Designing a nanobody against a DUF6922 protein

A tryptophan, with its broad, flat indole ring, sits in a loop beside a group of helices on the target, a DUF6922 domain-containing protein from Nitrospirota. The sequence here may be just one domain of that protein. The binder is a 124-residue nanobody. All structures and binding effects below are inferred by computation, and none has been observed in an experiment.

Target sequence: MSIIFKNQGAKRYAYLSALEGNAIRQRYIGNAEDPAVKKLLRLRDDSASVPDRLAYLFWDTSVRNIHIKKHARSIITRILELGDMDAVQWMQTVYPGTKIIEVLLTARNISDKCRNFWKIWYEVDNDA

Starting nanobody: QVQLVESGGGLVQAGDSLRLACAASGITSSLAMMGWFRQAPGKEREYIARIYWGGGGAYYADSVKGRYTISRDNAKNTAYLQMNSLKPEDTANYYCAAIERSFSFGTPKPKQYWGQGTQVTVSS

Predicted complex (target, then binder):
């Protein structure tokens, strides 16, 4: 489900766009300046950037300086080693499970105790 | 009840070296990471360095790269900050921080702790 905008002159109108069966359905949700639309955009933007509530994970920089795609491995490793379950849930909304597992298995700054915990959590097979 | 105690601060001359220590006690699970911050009068707290307790490495703020080295002694639950080529602008209260991580079944909730600080004063 995504939010799209259609322009009419200087005004922007927001729609929810989703695939229902094999058809794209669009439902008008308001003017771009509508408080309800602004709230939905904030929720979407939280998925597109590291939320301020996760700043405790990033001692070395402001979360506003962190790029979700560019810094994906760093974000995932911080959350796996240091994050609470709220941070983990956010990570799972942003990154596919295959990316999370790839980072879990290859990151050098994740402790063995942490790696073993998350292997069990994600049901990743062990050779040992 | 984790307590962090910093030591090794003091008054030194510009160009001198100083070694800070942060000893953690009361750990009931595992340390995940320890690090150092500093706060000069009238300024916000500044991140300096961090070190992962497991298989990770050490990382530094740009302001101190090449001059500071963080290290750890896992047996003593102690982190060290070696500060070389000190400058008057390094004058600050230096705070240790640590993250304790519990990997119990269910909800892993990390705990973050701070020390009381140790003063480093660098005279010209």
């Amino acid at each position: 489900m995504s939010i799209i905008f259609k322009n009419q002159g200087a005004k922007r109108y927001a729609y929810l766009s989703a695939l229902e069966g094999n058809a794209i359905r669009q439902r008008y949700i308001g003017n771009a300046e509508d408080p309800a639309v602004k709230k939905l955009l904030r929720l979407r933007d939280d998925s597109a950037s590291v939320p301020d509530r996760l700043a405790y994970l990033f001692w070395d920089t402001s979360v506003r300086n962190i790029h979700i795609k560019k810094h994906a491995r760093s974000i995932i490793t911080r959350i796996l080693e240091l994050g609470d379950m709220d941070a983990v849930q956010w990570m799972q909304t942003v990154y596919p499970g295959t990316k999370i597992i790839e980072v879990l298995l290859t990151a050098r700054n994740i402790s063995d105790k942490c790696r073993n915990f998350w292997k069990i959590w994600y049901e990743v097979d062990n050779d040992a | 009840q984790v307590q962090l105690v910093e030591s090794g601060g003091g008054l030194v001359q510009a160009g001198d070296s100083l070694r800070l220590a942060c000893a953690a006690s009361g750990i009931t699970s595992s340390l995940a990471m320890m690090g150092w911050f500093r706060q000069a009068p009238g300024k916000e707290r500044e991140y300096i360095a961090r070190i992962y307790w497991g298989g990770g490495g050490a990382y530094y703020a740009d302001s101190v790269k090449g001059r500071y080295t963080i290290s750890r002694d896992n047996a003593k639950n102690t982190a060290y900050l070696q500060m070389n080529s000190l400058k008057p602008e390094d004058t600050a209260n230096y705070y240790c921080a640590a993250i304790e991580r519990s990997f119990s079944f269910g909800t892993p909730k990390p705990k973050q702790y701070w020390g009381q600080g140790t003063q480093v004063t660098v005279s010209s």

Residues are numbered sequentially along each chain, without an antibody numbering scheme. In the starting model, the target's tryptophan, W59, is surrounded by binder residues M33, F37, Y47, R50, A97, I99 and Q112. Each trial alters the current lead, initially the starting nanobody, and is compared with it.

Trial 1. Binder S30, in CDR1, hydrogen-bonds to target K113. What does S30->G do?

Result: The variant is a far poorer predicted binder and is dropped, with no reliable model of the complex. Glycine removes the hydroxyl and loosens the backbone, either of which might matter in this particular design.

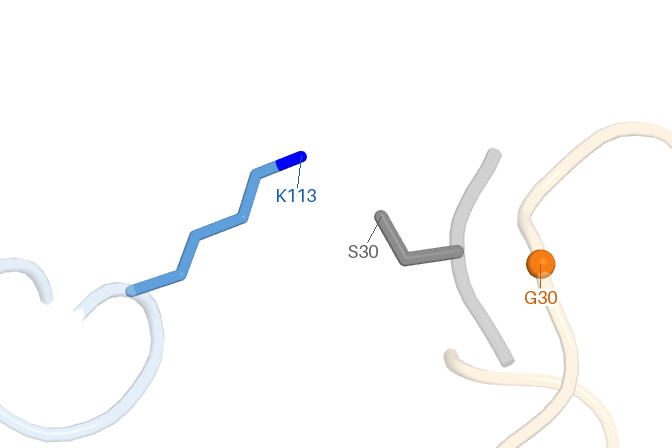
S30->G is shown near target K113, with the old side chain gray, the new one orange and target residues blue, as in all the close-ups. These views use one predicted model apiece and draw its polar contacts as dashes; the text goes by what most predictions agree on, which may be fewer bonds.

Trial 2. In the binder's CDR3, A97 touches target W59, and P110 rests against target G83 and D84. How do A97->G and P110->E fare together?

Result: The pair is far inferior by the score, and its placement is uncertain. Glycine takes a methyl group away from the tryptophan, while glutamate may bring negative charge close to D84. Either could be responsible.

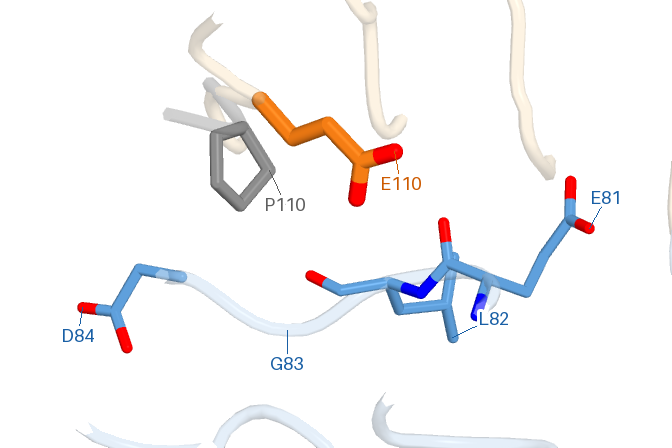
P110->E is shown with target E81, L82, G83 and D84, the variant laid onto the earlier design's pose.

Trial 3. Binder M33, in CDR1, lies against target W59 and L82, and binder T107, in CDR3, meets target M85. What follows from M33->F with T107->L?

Result: This is a much poorer predicted binder, with no dependable pose. A rigid phenyl ring may not fit where flexible methionine does, but this trial cannot separate the two substitutions.

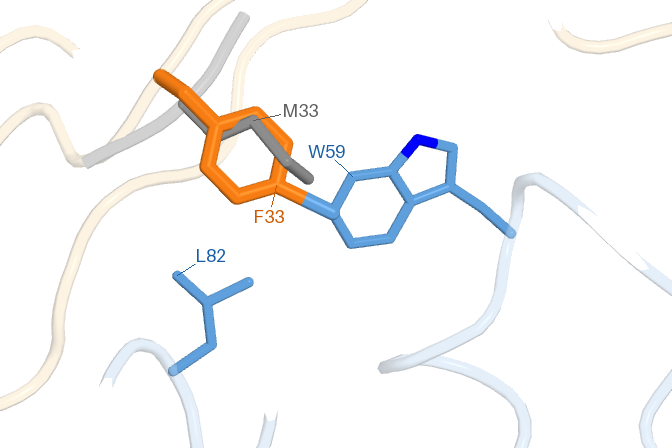
M33->F is shown with target W59 and L82.

Trial 4. In CDR2, binder G54 grazes target S111 and binder G56 grazes target N109. What happens with G54->R and G56->S?

Result: The variant is inferior by the score and cannot be placed with confidence. Glycine permits backbone angles that other residues resist, so one or both substitutions may strain the loop.

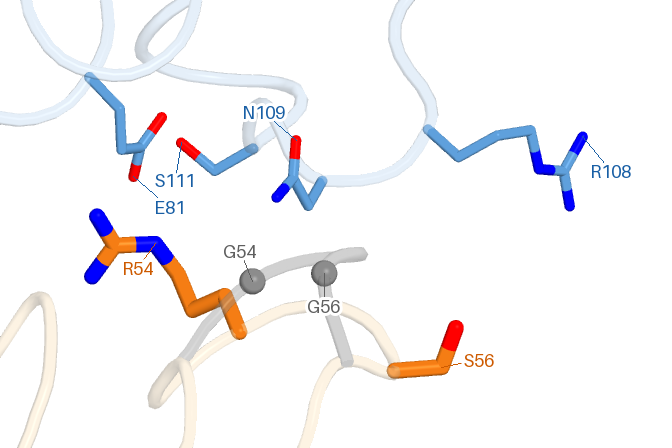
G54->R and G56->S are shown with target E81, R108, N109 and S111.

Trial 5. Binder G57, in CDR2, has no lasting contact with the target, while binder T107 touches target M85. How does G57->N combined with T107->L compare?

Result: It is a better predicted binder and becomes the current lead, carrying both substitutions forward. N57 lies against target N109 and hydrogen-bonds to it, and binder Y52 now reaches N109 too. L107 keeps the contact with M85. Amide pairing and a greasier partner for methionine are both plausible gains, and neither is isolated. Since leucine is tolerated here, M33->F becomes the likelier culprit in trial 3.

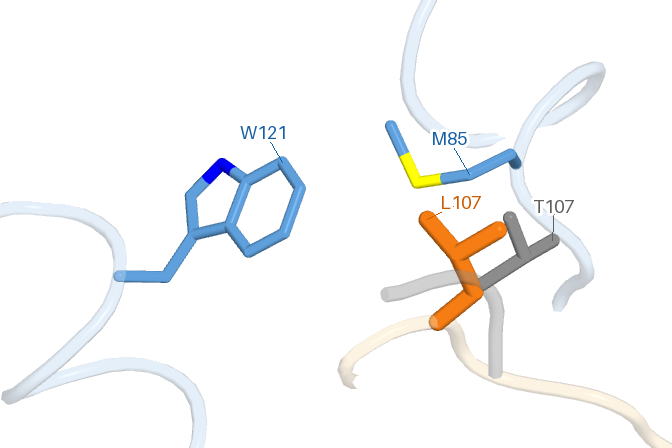
T107->L is shown with target M85 and W121.

Trial 6. Binder I99, in CDR3, nestles against target W59 and L82. What is the effect of I99->R?

Result: By the score it is far inferior, and no trustworthy pose emerges. The likely trouble is a long, charged side chain in a nonpolar spot, where it would shed water without an obvious acidic partner.

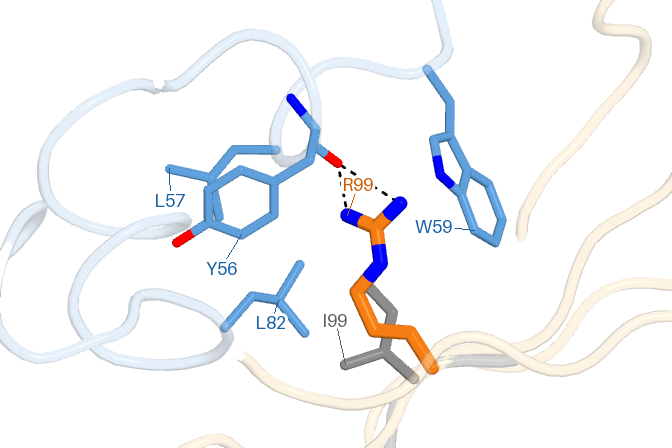
I99->R is shown with target Y56, L57, W59 and L82.

Trial 7. The binder's Y59, in CDR2, touches and hydrogen-bonds to target N109, and binder A97 touches the target's W59. What comes of Y59->W with A97->V?

Result: Together they make a far poorer predicted binder whose position is unresolved. Tryptophan lacks the tyrosine hydroxyl, and valine may crowd the target's indole ring. The blame cannot be divided.

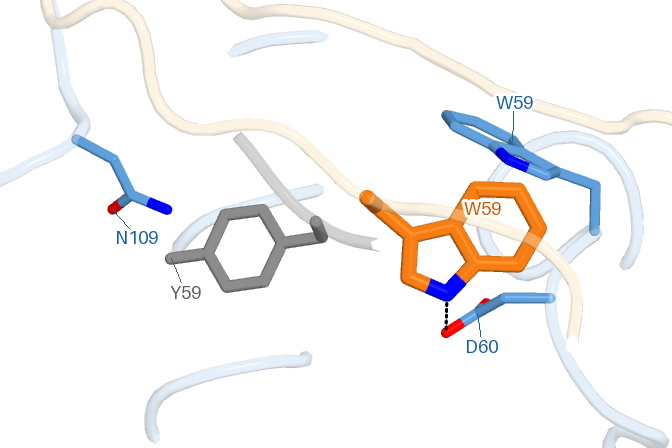
Binder Y59->W is shown with target W59, D60 and N109.

Trial 8. In the current lead, binder P110 sits against target L82, G83 and D84. How does P110->L fare alone?

Result: The variant is inferior by the score, by a wide margin, and has no reliable pose. Leucine reaches farther than proline, as does the glutamate of trial 2, which suggests that room is limited against this stretch of the target.

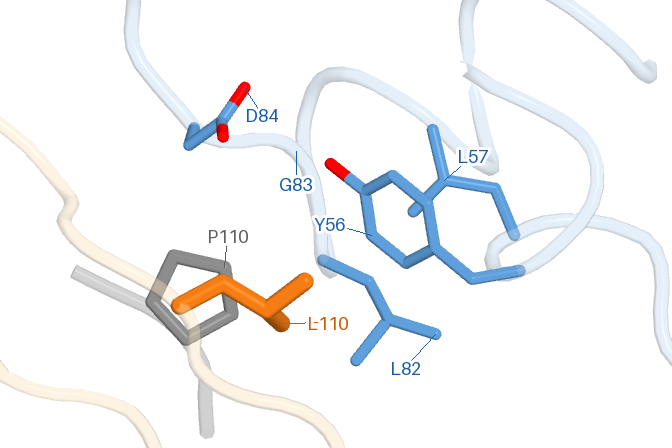
P110->L is shown with target Y56, L57, L82, G83 and D84.

Trial 9. Binder S30 still hydrogen-bonds to target K113. What does S30->R do?

Result: It gives a far poorer predicted binder. R30 finds no consistent partner, possibly because K113 repels it. Elsewhere, binder Y52 gains contact with target L82, and binder F105 with target F117 and W118. However, Y52 leaves target N109, binder N57 loses its hydrogen bond to N109, and binder R101 loses its bond to the target's L80 backbone. The added packing apparently does not make up for these losses.

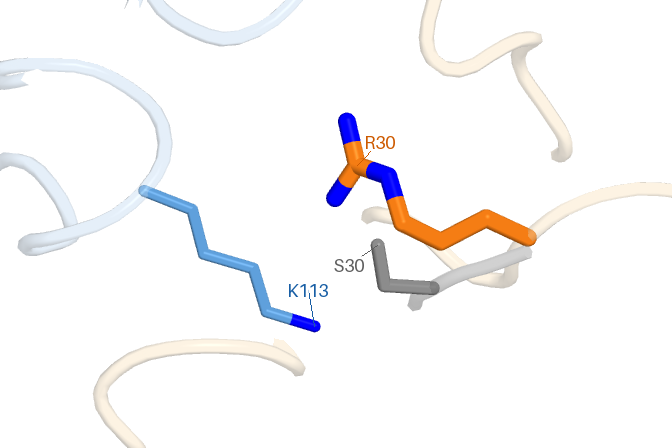
S30->R is shown with target K113.

Trial 10. Binder Y52, in CDR2, spans target E81 and N109, and binder Q112, in CDR3, touches target W59. What happens with Y52->T and Q112->V?

Result: The score puts this pair far below the current lead, and the complex is poorly defined. Both new side chains are shorter and branch near the backbone, so either might fall short of its partners.

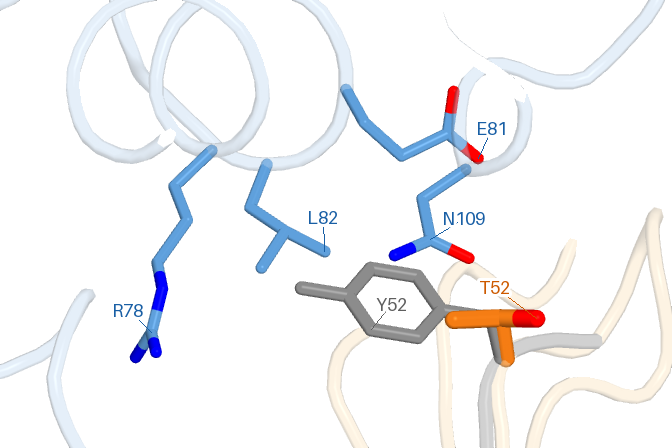
Y52->T is shown with target R78, E81, L82 and N109, the variant laid onto the earlier design's pose.

Trial 11. Binder Y59 both contacts and hydrogen-bonds to target N109. How does Y59->H compare?

Result: Histidine makes a much poorer predicted binder, with no convincing pose. Taken with the tryptophan in trial 7, this suggests that an aromatic ring is not enough, and that tyrosine's reach and hydroxyl suit N109.

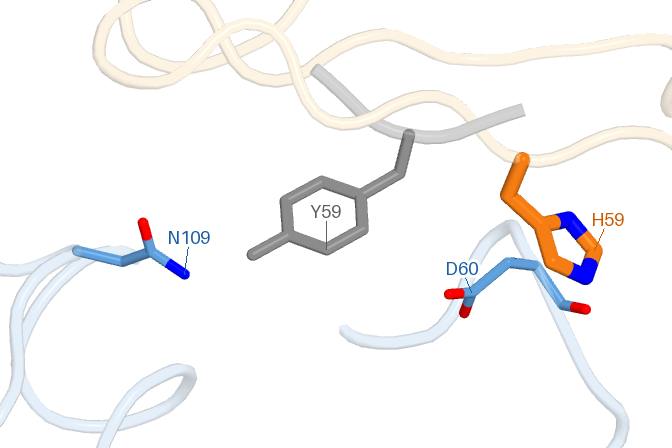
Binder Y59->H is shown with target D60 and N109.

Trial 12. Binder P108, in CDR3, is tucked against target D84, M85, F117 and W118. What follows from P108->E?

Result: The variant is far inferior by the score, and the model cannot settle on a placement. Glutamate probably suits this site badly, bringing charge into a largely hydrophobic patch beside acidic D84 while removing proline's restraint on the loop.

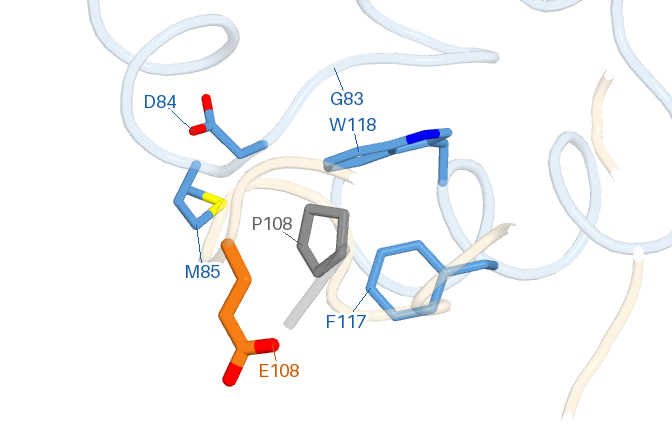
P108->E is shown with target G83, D84, M85, F117 and W118, the variant laid onto the earlier design's pose.

Trial 13. Binder N57 hydrogen-bonds to target N109, and binder F103, in CDR3, leans on target C114 and F117. What do N57->Q and F103->L do together?

Result: They yield a far poorer predicted binder of uncertain orientation. Glutamine's extra carbon may misplace the amide, and leucine gives up ring-to-ring contact with F117. Neither is tested alone.

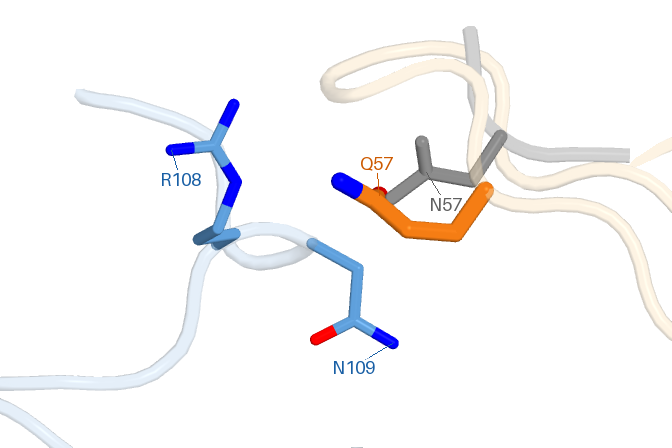
N57->Q is shown with target R108 and N109.

Trial 14. Binder S30 has target K113 as its hydrogen-bond partner. What is the effect of S30->D?

Result: The variant is superior by the score and becomes the current lead. D30 lies against K113 and forms a salt bridge with it. Opposite charges are the likely reason, which agrees with the poor showing of arginine here.

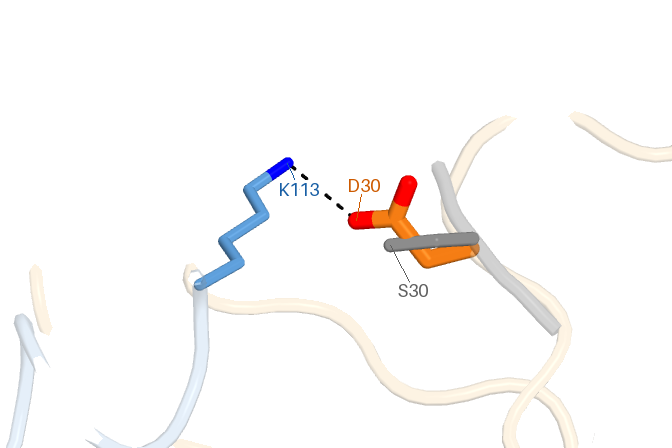
S30->D is shown with target K113.

Trial 15. Binder Y52 touches target E81 and N109. Binder R101, in CDR3, lies along target E81 and L82 and hydrogen-bonds to the backbone of L80, E81 and G83. How do Y52->D and R101->K fare?

Result: This is a far poorer predicted binder, without a credible pose. Aspartate may be repelled by E81. Lysine keeps the positive charge but lacks the broad guanidinium group that can serve several backbone carbonyls at once. Either change could account for the loss.

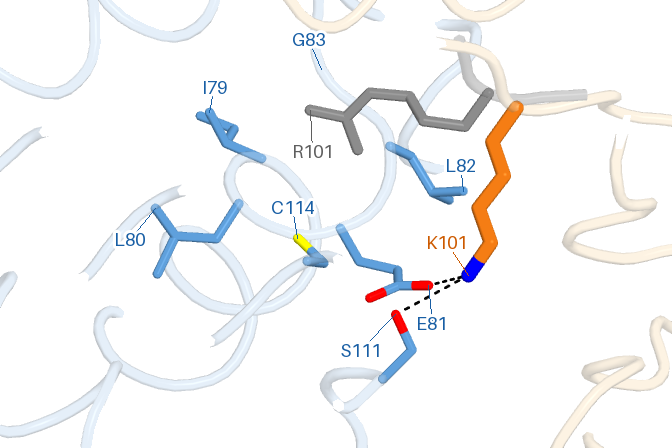
R101->K is shown with target I79, L80, E81, L82, G83, S111 and C114.

Trial 16. With binder Y52 still resting on target E81 and N109, what does Y52->N do alone?

Result: Again the variant is far inferior by the score and cannot be reliably placed. Asparagine is neutral, so charge repulsion is not needed to explain a loss here. Threonine, aspartate and asparagine all lack the large ring, which probably bridges these parts of the target.

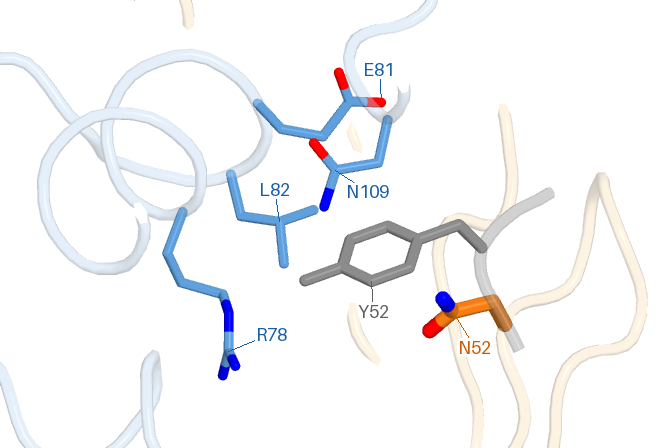
Y52->N is shown with target R78, E81, L82 and N109.

Trial 17. Binder G55, in CDR2, makes no persistent contact with the target. What comes of G55->T?

Result: A better predicted binder emerges and takes over as the current lead. T55 rests against target N109, binder N57 adds a hydrogen bond to the backbone of target R108, and binder P110 now touches target Y56. Threonine may fill a small gap and steady CDR2 against the target loop.

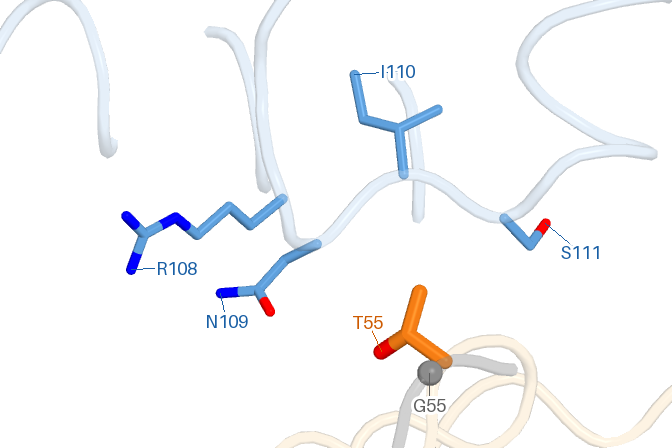
G55->T is shown with target R108, N109, I110 and S111.

Trial 18. Binder D30 forms a salt bridge with target K113, and binder P110 contacts target Y56, L82, G83 and D84. What happens with D30->G and P110->A?

Result: The pair is superior by the score, and both substitutions are kept. G30 has no regular partner, A110 touches only D84, and binder L107 leaves target M85. In exchange, binder P108 forms a backbone-to-backbone hydrogen bond with M85, binder R101 settles against target G83, and binder F103 reaches target W118. The smaller alanine may let CDR3 reseat, though neither substitution is isolated. The contacts do not explain why glycine at 30 is tolerated now but not in trial 1.

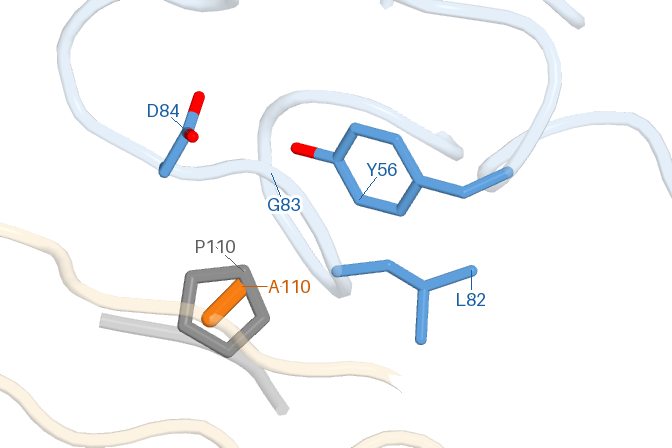
P110->A is shown with target Y56, L82, G83 and D84.

This last variant is the best overall. It is a far better predicted binder than the starting nanobody, and its interface is modelled with confidence. Its net substitutions are S30->G, G55->T, G57->N, T107->L and P110->A.

Final nanobody: QVQLVESGGGLVQAGDSLRLACAASGITSGLAMMGWFRQAPGKEREYIARIYWGTGNAYYADSVKGRYTISRDNAKNTAYLQMNSLKPEDTANYYCAAIERSFSFGLPKAKQYWGQGTQVTVSS

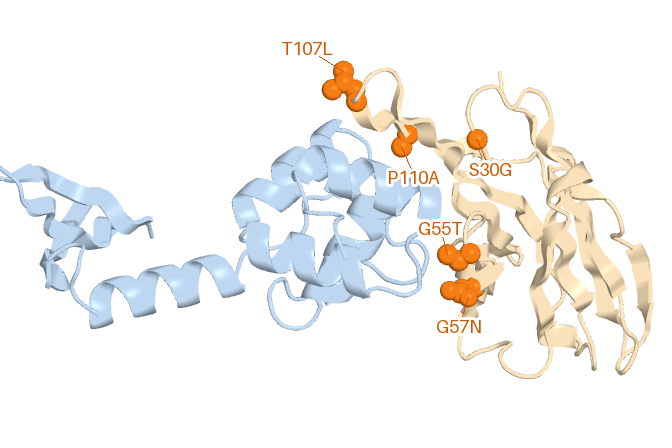
The whole final complex is shown with the target pale blue, the binder pale orange and the side chains that differ from the start as orange spheres.

What does this target want from a binder? Around target W59 and L82, the predictions favor a snug, mostly nonpolar cradle built from binder M33, F37, Y47, A97 and I99. At its rim, binder Q112 hydrogen-bonds to the tryptophan and binder R50 pairs with target D60. The aromatic patch of target F117, W118 and W121 is met by binder F103 and P108, and the target backbone at L80, E81 and G83 by the arginine at 101. Several of these residues are changed only in pairs or not at all, so their roles rest mainly on the modelled contacts.

Around target R108 and N109, the predictions favor neutral polar side chains of the right length: threonine at binder position 55, asparagine at 57 and tyrosines at 52 and 59. Position 110 appears to need something compact. An acid at 30 can help by pairing with target K113, though the best design does without it. The predictions disfavor arginine at 30 or 99, glutamate at 108, long side chains at 110, and the loss of either CDR2 tyrosine.